Replacements in a minibinder against a Bacillales signal peptidase-like protein

Target sequence: MYDVVGVRFKKAGKIYYFDPGDLSIQKDEFVIVETVRGVEYGRVVTPRKQVGEKDVVLPLKKVVRIADQKDRLIVEENKTAAKEAYDVCSDKVNEHQLDMKLVDVEYTFDRNKVIFYFTADGRIDFRELVKDLARFSGQGLNCARLVSEMKRKCLAG

Starting binder sequence: QEDEDDVEFKLEVWGLTFILRKNKKRGRIVITLTLDPNGGDDEEILEELVELIEKLLEILMKLEDED

Here is the predicted structure of the unmutated complex.
């Protein structure tokens, strides 16, 4: 038996289970959790309950903390950054005349990743788009004090 | 929808993740590109990844013809 809380990250999205540890978590509170994507912000929709091993994916990721006001400000900043990244990507898709549709852009809560979602009907030459998006992400002009020295950190092996 | 003929390829390297997914019957190709702002800007590695992605896209497109 495992103690879990249910967390939802998107409106009408799936519910994922996390280990609440010793935290006193109430329904409708927001939490910071560990995921395979990194650290994420989500809403508690299922308060603490016990579930069997068949109902969880192991290892069970943990709730890091209950979200505070600073965390909520970060979410709003990330939404703004995602809008900018969307516009940049959309412009580049048009510039390269790519036959694809940009669906959405999001940052992870911790800004360690930016995620672009596309659809396409056929073959697309991604070469220049990927290079442009990597350059934009590396500059980090609006997101944080990111350095232009990304090349120095490359571990090409 | 396990038997809906969805095919997915996932590539992860150097802070880049590509997920290419297609439903073999009529699905559009869904592409998810994840970038780490502090990683993955070696041009040689990016070129190799793009070439592999293009090959995988060709495979996904052929699945539609073979069904």

All structures and outcomes described here were predicted by computation, and none was tested experimentally.

Trial 1. The replacement p.Val30Tyr changed a residue in the binder's third strand that only grazed target Phe118 and Thr119. Predicted affinity increased, and the variant became the parent. Tyr30 packed against Thr119, probably because its longer, flat side chain reached a surface that valine could scarcely cover.

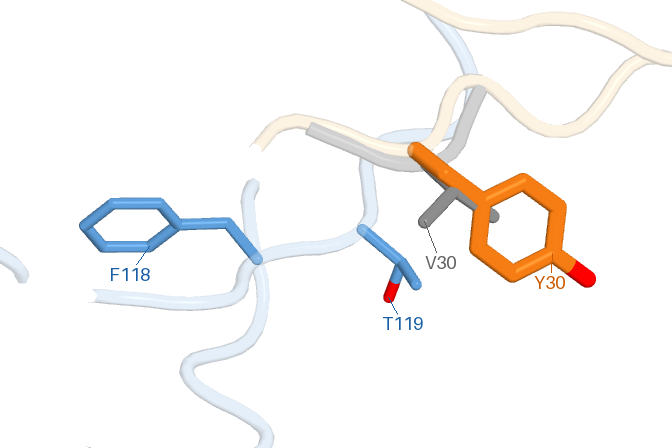
Close-up of p.Val30Tyr with target Phe118 and Thr119, showing the old side chain in gray, the new one in orange and target residues in blue. Each close-up shows one of several predicted models, with close polar atoms joined by dashes; a bond that most other predictions lack is treated as absent in the text.

Trial 2. In the same strand, p.Leu33Arg altered a residue whose backbone hydrogen-bonded to that of target Phe116. The change was predicted to be severely deleterious and was discarded. No reliable binding pose emerged. Arginine can make the same backbone bond, so the likely difficulty was a charged side chain amid the target's hydrophobic residues.

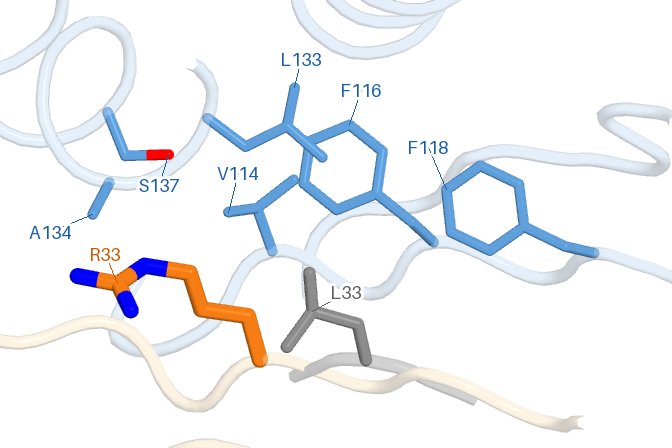
The p.Leu33Arg variant laid onto the earlier pose, with target Val114, Phe116, Phe118, Leu133, Ala134 and Ser137.

Trial 3. Further along the strand, p.Leu35Tyr replaced a leucine that paired with the backbone of target Val114 and packed against Val114, Phe116 and Leu133. The variant scored below the parent and was dropped. The pose shifted, and Tyr35 kept its Val114 contacts but lost Phe116 and Leu133, although binder Asp36 now touched target Asn112 and Lys113. The rigid ring apparently fitted this hydrophobic patch less well than leucine.

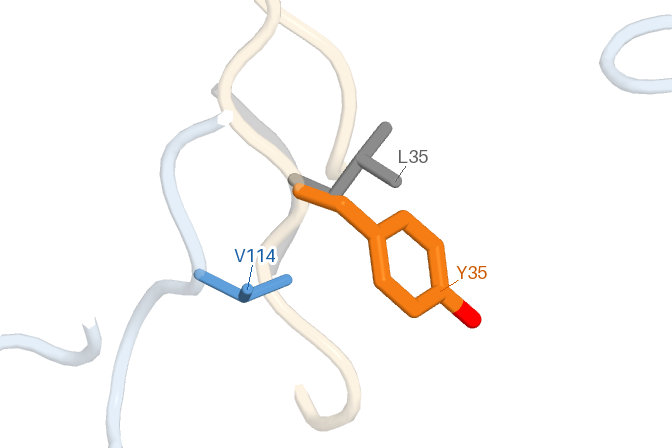
Close-up of p.Leu35Tyr with target Val114, the old binder laid onto the new pose.

Trial 4. On the binder's helix, p.Glu47Trp removed a glutamate that formed salt bridges with target Arg127 and Lys131. The replacement was predicted to be neutral, and the parent was retained. Trp47 lay against Arg127, and this packing may have made up for the lost charge pairing.

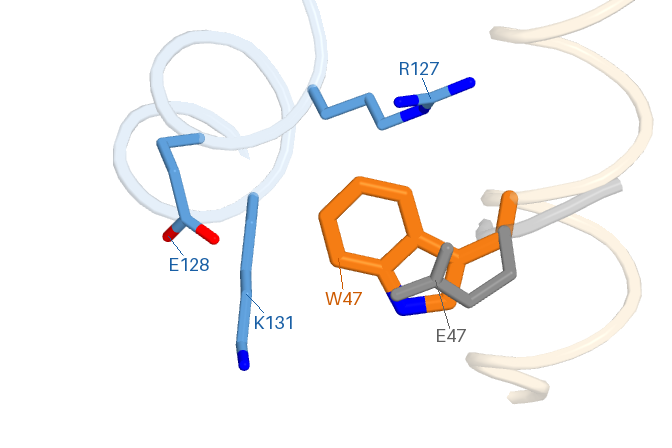
Close-up of p.Glu47Trp with target Arg127, Glu128 and Lys131.

Trial 5. The combination p.Leu33Lys + p.Leu35Gln + p.Ile53Thr + p.Glu54Gln spanned strand and helix. The leucines had paired with target Phe116 and Val114, Ile53 had packed against target Phe126, and Glu54 had lain near target Asp125. Predicted affinity decreased sharply, and the set was rejected. The model could not place the binder with confidence. No single cause was isolated, but Lys33 echoed the charge introduced in trial 2, and Gln35 and Thr53 made hydrophobic contact positions polar.

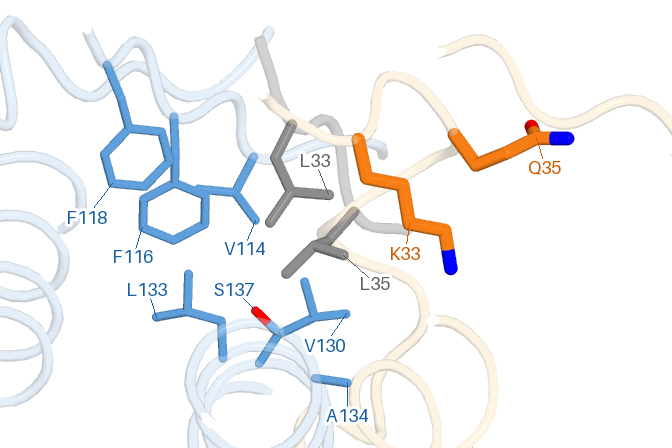
The p.Leu33Lys and p.Leu35Gln replacements laid onto the earlier pose, with target Val114, Phe116, Phe118, Val130, Leu133, Ala134 and Ser137.

Trial 6. Taken alone, p.Glu54Gln changed the helix residue whose negative charge sat close to that of target Asp125. It was computed to be favorable and was carried forward. In a shifted pose, Gln54 hydrogen-bonded to the backbone of target Ile124 and Phe126 and packed against Asp125 and Arg127. Binder Leu33 also reached target Val130, and binder Leu46 reached target Lys131. The amide probably relieved repulsion while supplying a hydrogen-bond donor, which a carboxylate lacks.

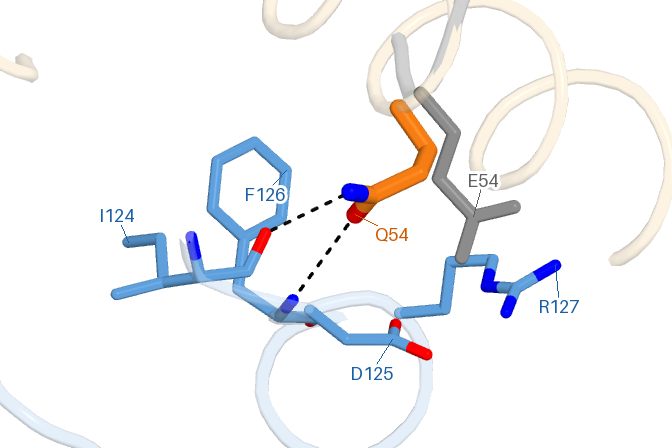
Close-up of p.Glu54Gln with target Ile124, Asp125, Phe126 and Arg127, the old binder laid onto the new pose.

Trial 7. The replacement p.Lys10Tyr fell in the binder's first strand, where the lysine had no persistent contact with the target. The variant scored level with the parent and was not kept. Tyr10 made no lasting contact either, consistent with a position outside the interface.

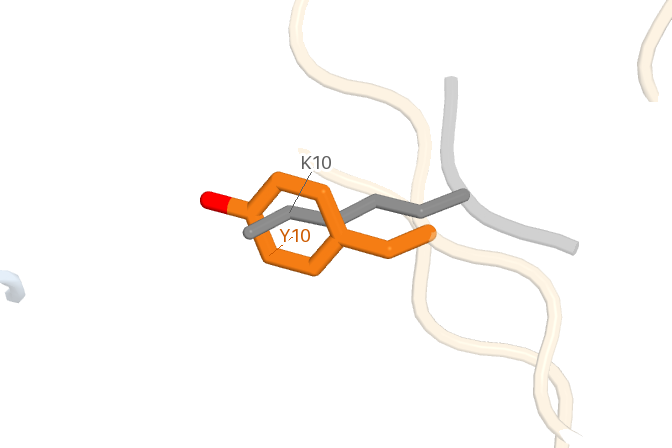
Close-up of p.Lys10Tyr, with no target residue near enough to be drawn.

Trial 8. Next came p.Phe18Tyr + p.Leu33Met + p.Glu47Gln + p.Gln54Glu. Phe18, in the second strand, had touched target Phe126, Leu33 had packed against Phe116 and Val130, Glu47 had paired with Lys131, and Gln54 had bonded to the target's loop backbone. The set was computed to be unfavorable, so the parent stood. Tyr18 touched Val130, and Met33 packed against Phe118, Val130 and Leu133. Gln47 lost steady contact, while Glu54 again put like charge beside Asp125. Undoing trial 6 plausibly contributed, though the other replacements may have too.

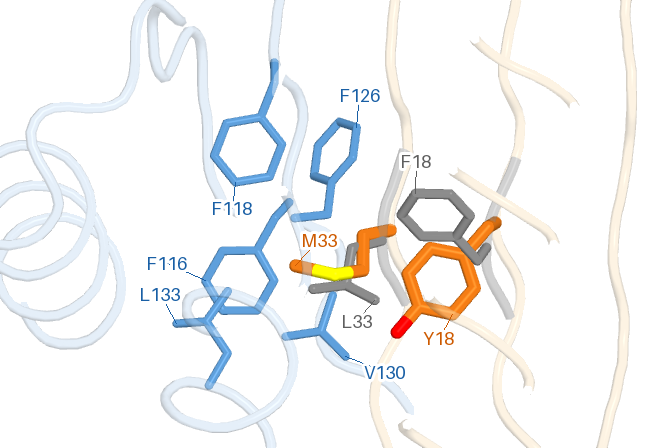
Close-up of p.Leu33Met and p.Phe18Tyr with target Phe116, Phe118, Phe126, Val130 and Leu133.

Trial 9. In the first strand, p.Glu8Ile replaced a glutamate that had no regular partner on the target. Predicted affinity decreased, and the replacement was set aside. Ile8 had no partner either. Elsewhere, binder Ile31 lost target Phe126, Leu57 lost Ile124, and Glu58 lost its salt bridge with Arg123, while Gln54 gained packing against Phe126. The contacts did not explain how position 8 produced these effects.

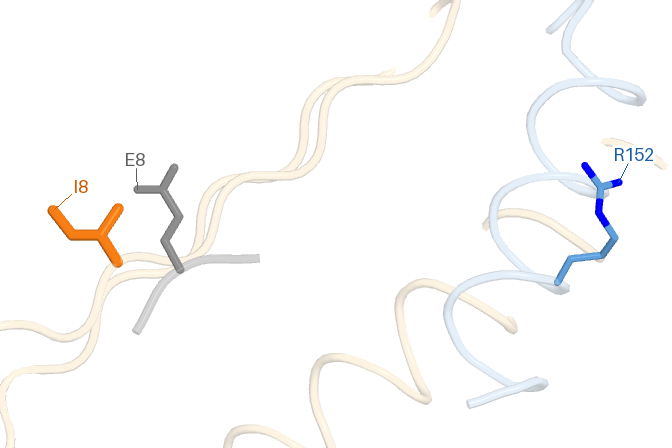
Close-up of p.Glu8Ile with target Arg152.

Trial 10. The neighboring replacement p.Phe9Met also concerned a residue without sustained target contact. Predicted affinity was essentially unchanged, and the parent remained. Met9 stayed clear of the interface, where exchanging one hydrophobic side chain for another seemed to matter little.

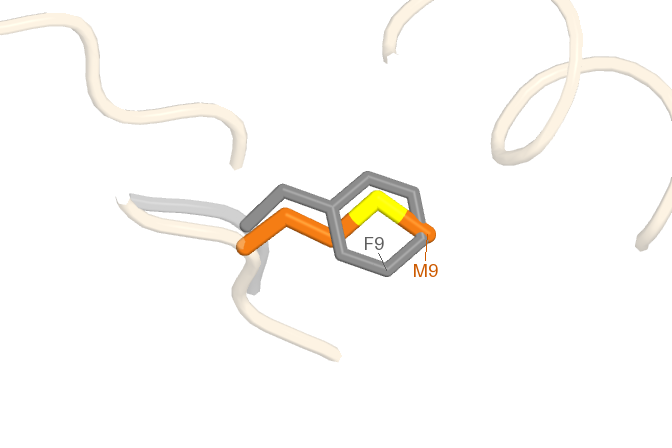
Close-up of p.Phe9Met, the old binder laid onto the new pose, with no target residue close enough to be drawn.

Trial 11. The set p.Phe9Leu + p.Ile31Asn + p.Leu46Tyr + p.Val50Ala combined that outlying position with interface residues. Ile31 had paired with the backbone of target Phe118 and packed against Phe118 and Phe126. On the helix, Leu46 had touched target Lys131 and Ala134, and Val50 had touched Arg127, Val130 and Lys131. The variant scored far below the parent and was abandoned. It yielded no dependable pose. A polar asparagine against aromatic rings was a plausible cause, but so was the altered size of the helix side chains.

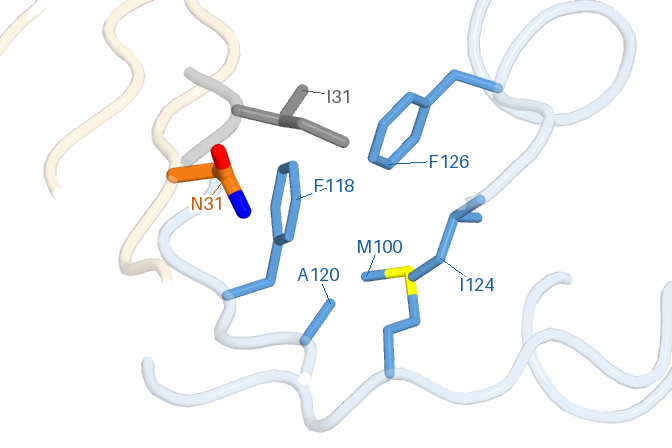
Close-up of p.Ile31Asn with target Met100, Phe118, Ala120, Ile124 and Phe126.

Trial 12. With p.Ile53Ala, a helix side chain resting on target Phe126 was cut to a methyl group. This was predicted to be beneficial, and the variant became the parent. Ala53 still touched Phe126. Binder Phe18 gained packing against target Val130, Leu35 against Val114, and Asp36 against Lys113, while Glu47 stopped packing against Lys131. The smaller residue may have let the binder settle more comfortably around the Phe126 ring.

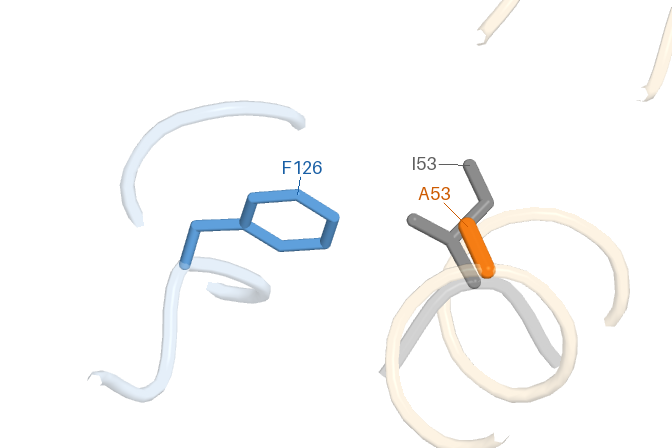
Close-up of p.Ile53Ala with target Phe126.

Trial 13. In p.Leu20Met + p.Pro37Ile + p.Leu46Ile + p.Met61Glu, the second-strand Leu20 had touched target Phe126, and the loop residue Pro37 had only brushed Asn112 and Ser137. The helix residues Leu46 and Met61 had packed against target Ala134 and Arg123, respectively. The combination was predicted to be neutral and was not adopted. Ile37 packed against target Tyr107, Asn112, Lys113 and Val114 and made a backbone hydrogen bond with Asn112. Met20 and Glu61 kept the old partners, Glu61 adding a bond to the Ile124 backbone, but Ile46 scarcely reached Ala134. Gains and losses may have cancelled.

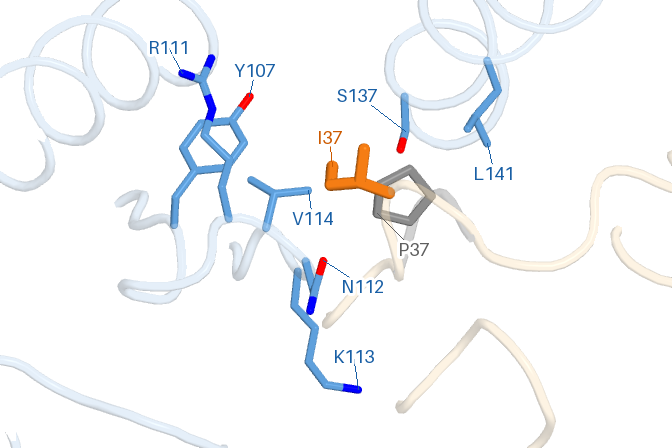
Close-up of p.Pro37Ile with target Tyr107, Arg111, Asn112, Lys113, Val114, Ser137 and Leu141.

Trial 14. At the start of the third strand, p.Ile29Lys changed a residue whose backbone bonded to that of target Ala120. It was computed to be strongly unfavorable and was rejected. The backbone bond survived, while binder Asp36 lost target Lys113 and binder Val50 lost Lys131. These modest changes did not account for so large an effect. Possibly the strand needed a hydrophobic, beta-branched residue here to hold its shape.

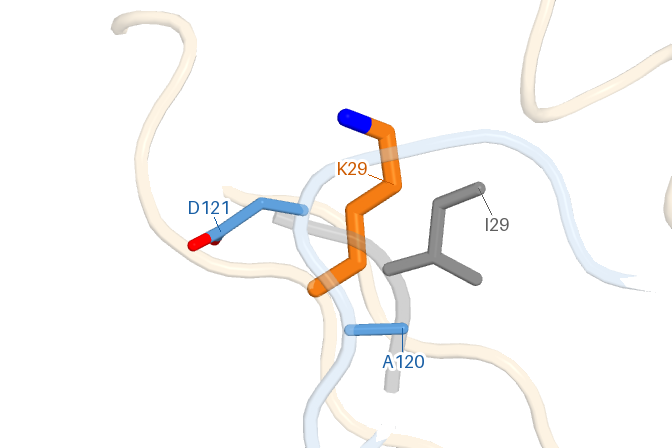
Close-up of p.Ile29Lys with target Ala120 and Asp121.

Trial 15. The set p.Ile29Val + p.Pro37Leu + p.Asp41Ile + p.Glu58Asp revisited Ile29, paired with target Ala120, and Pro37, lightly touching Asn112 and Ser137. Neither Asp41 in the loop nor Glu58 on the helix had a steady contact in this parent. The variant scored above the parent and took its place. Val29 kept the backbone bond, Ile41 remained free of the target, and Asp58 formed a salt bridge with target Arg123. Leu37 packed against target Tyr107, Asn112, Lys113, Val114 and Ser137, and both its backbone and binder Asn38 hydrogen-bonded to Asn112. Unlike proline, leucine has a backbone NH and could extend the strand pairing. However, Ile37 had made similar contacts in a set with no net gain, so no one replacement could be credited.

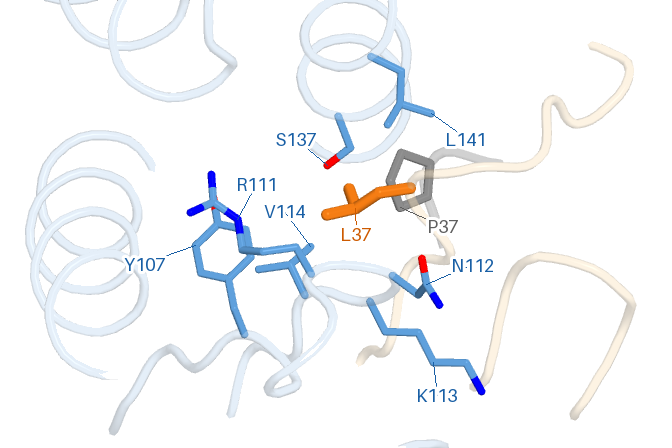
Close-up of p.Pro37Leu with target Tyr107, Arg111, Asn112, Lys113, Val114, Ser137 and Leu141.

Trial 16. The replacement p.Leu35Ile exchanged isomers at a strand position that paired with target Val114 and packed against Val114, Phe116, Leu133 and Ala134. Predicted affinity hardly moved, and leucine was retained. Ile35 preserved these contacts and added Ser137. The patch seemed to accept either aliphatic shape, in contrast to tyrosine.

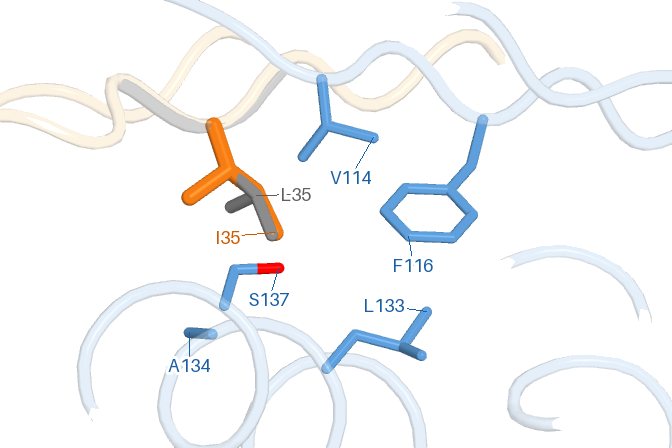
Close-up of p.Leu35Ile with target Val114, Phe116, Leu133, Ala134 and Ser137.

Trial 17. The same replacement recurred in p.Leu35Ile + p.Asn38Thr + p.Asp42Thr + p.Val50Glu. Leu35 had occupied its hydrophobic patch, Asn38 had hydrogen-bonded to target Asn112, Asp42 had no lasting contact, and Val50 had packed against target Arg127, Val130 and Lys131. The set was predicted to be highly deleterious and was discarded. Ile35 kept most of its packing, Thr38 touched Asn112 without the hydrogen bond, and Thr42 stayed clear. Glu50 only skimmed Arg127, and binder Glu47 lost its salt bridges with target Lys131 and Arg135. Since Ile35 alone had been neutral, a carboxylate facing Val130 was the likeliest cause, though it was not isolated.

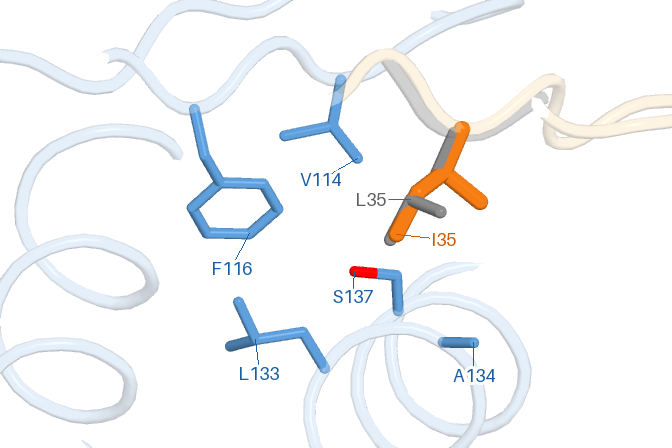
Close-up of p.Leu35Ile in this combination, with target Val114, Phe116, Leu133, Ala134 and Ser137.

Trial 18. In p.Asn38Val + p.Glu47Arg + p.Gln54Glu + p.Leu57Val, Asn38 had bonded to target Asn112, and Glu47 had formed salt bridges with Lys131 and Arg135. Gln54 had bonded to the backbone of target Ile124 and Phe126, and the helix residue Leu57 had packed against both. Predicted affinity decreased, and the parent was kept. Val38 merely packed against Asn112, Arg47 lost the salt bridges, and Val57 no longer reached Phe126. Glu54 bonded to the backbone of Phe126 and Arg127 but again approached Asp125. Unfavorable charges and reduced packing probably shared the cost.

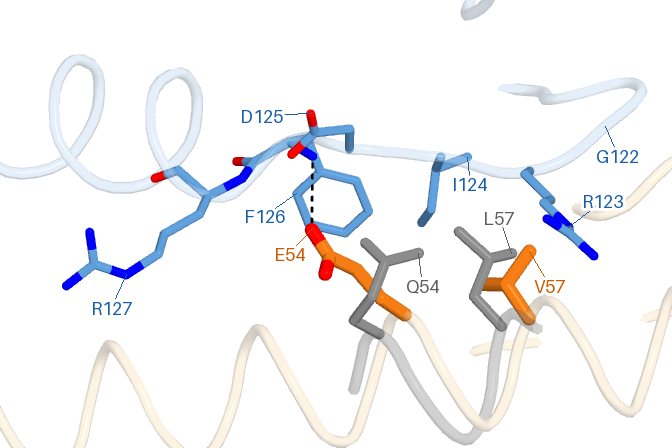
Close-up of p.Gln54Glu and p.Leu57Val with target Gly122, Arg123, Ile124, Asp125, Phe126 and Arg127.

The best design overall was that of trial 15, carrying p.Ile29Val + p.Val30Tyr + p.Pro37Leu + p.Asp41Ile + p.Ile53Ala + p.Gln54 in place of Glu54 + p.Glu58Asp. It scored far above the starting binder, and its interface was predicted with confidence.

Final binder sequence: QEDEDDVEFKLEVWGLTFILRKNKKRGRVYITLTLDLNGGIDEEILEELVELAQKLLDILMKLEDED

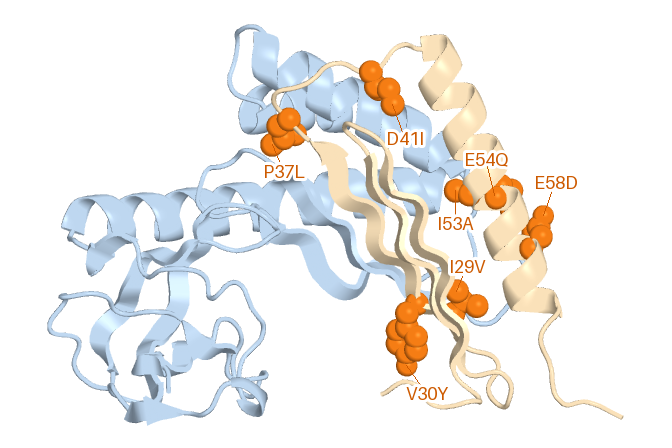
The whole final complex, with the target in pale blue, the binder in pale orange and side chains that differ from the start as orange spheres.

The predictions favored a binder strand whose residues 29, 31, 33, 35 and 37 paired with the backbone of target Ala120, Phe118, Phe116, Val114 and Asn112. The preferred side chains there were aliphatic: valine or isoleucine at 29, isoleucine at 31, leucine at 33 and leucine or isoleucine at 35. Leucine at 37 added packing as part of a favorable set. On the strand's other face, tyrosine at 30 suited target Thr119.

On the binder's helix, the predictions favored hydrophobic cover for target Phe126 and Val130, with valine at 50, leucine at 57 and a small alanine at 53. Glutamine at 54 suited the loop backbone beside target Asp125. Acidic residues at binder positions 43, 47, 51 and 58 met the target's Arg135, Lys131, Arg127 and Arg123, although the charge at 47 could be traded for tryptophan packing.

The clearest features to avoid were positive charge at 29 or 33, tyrosine at 35 and glutamate at 54. Asparagine at 31 and glutamate at 50 were suspect, but appeared only in combinations. Replacements in the first strand, away from the interface, brought no predicted gain.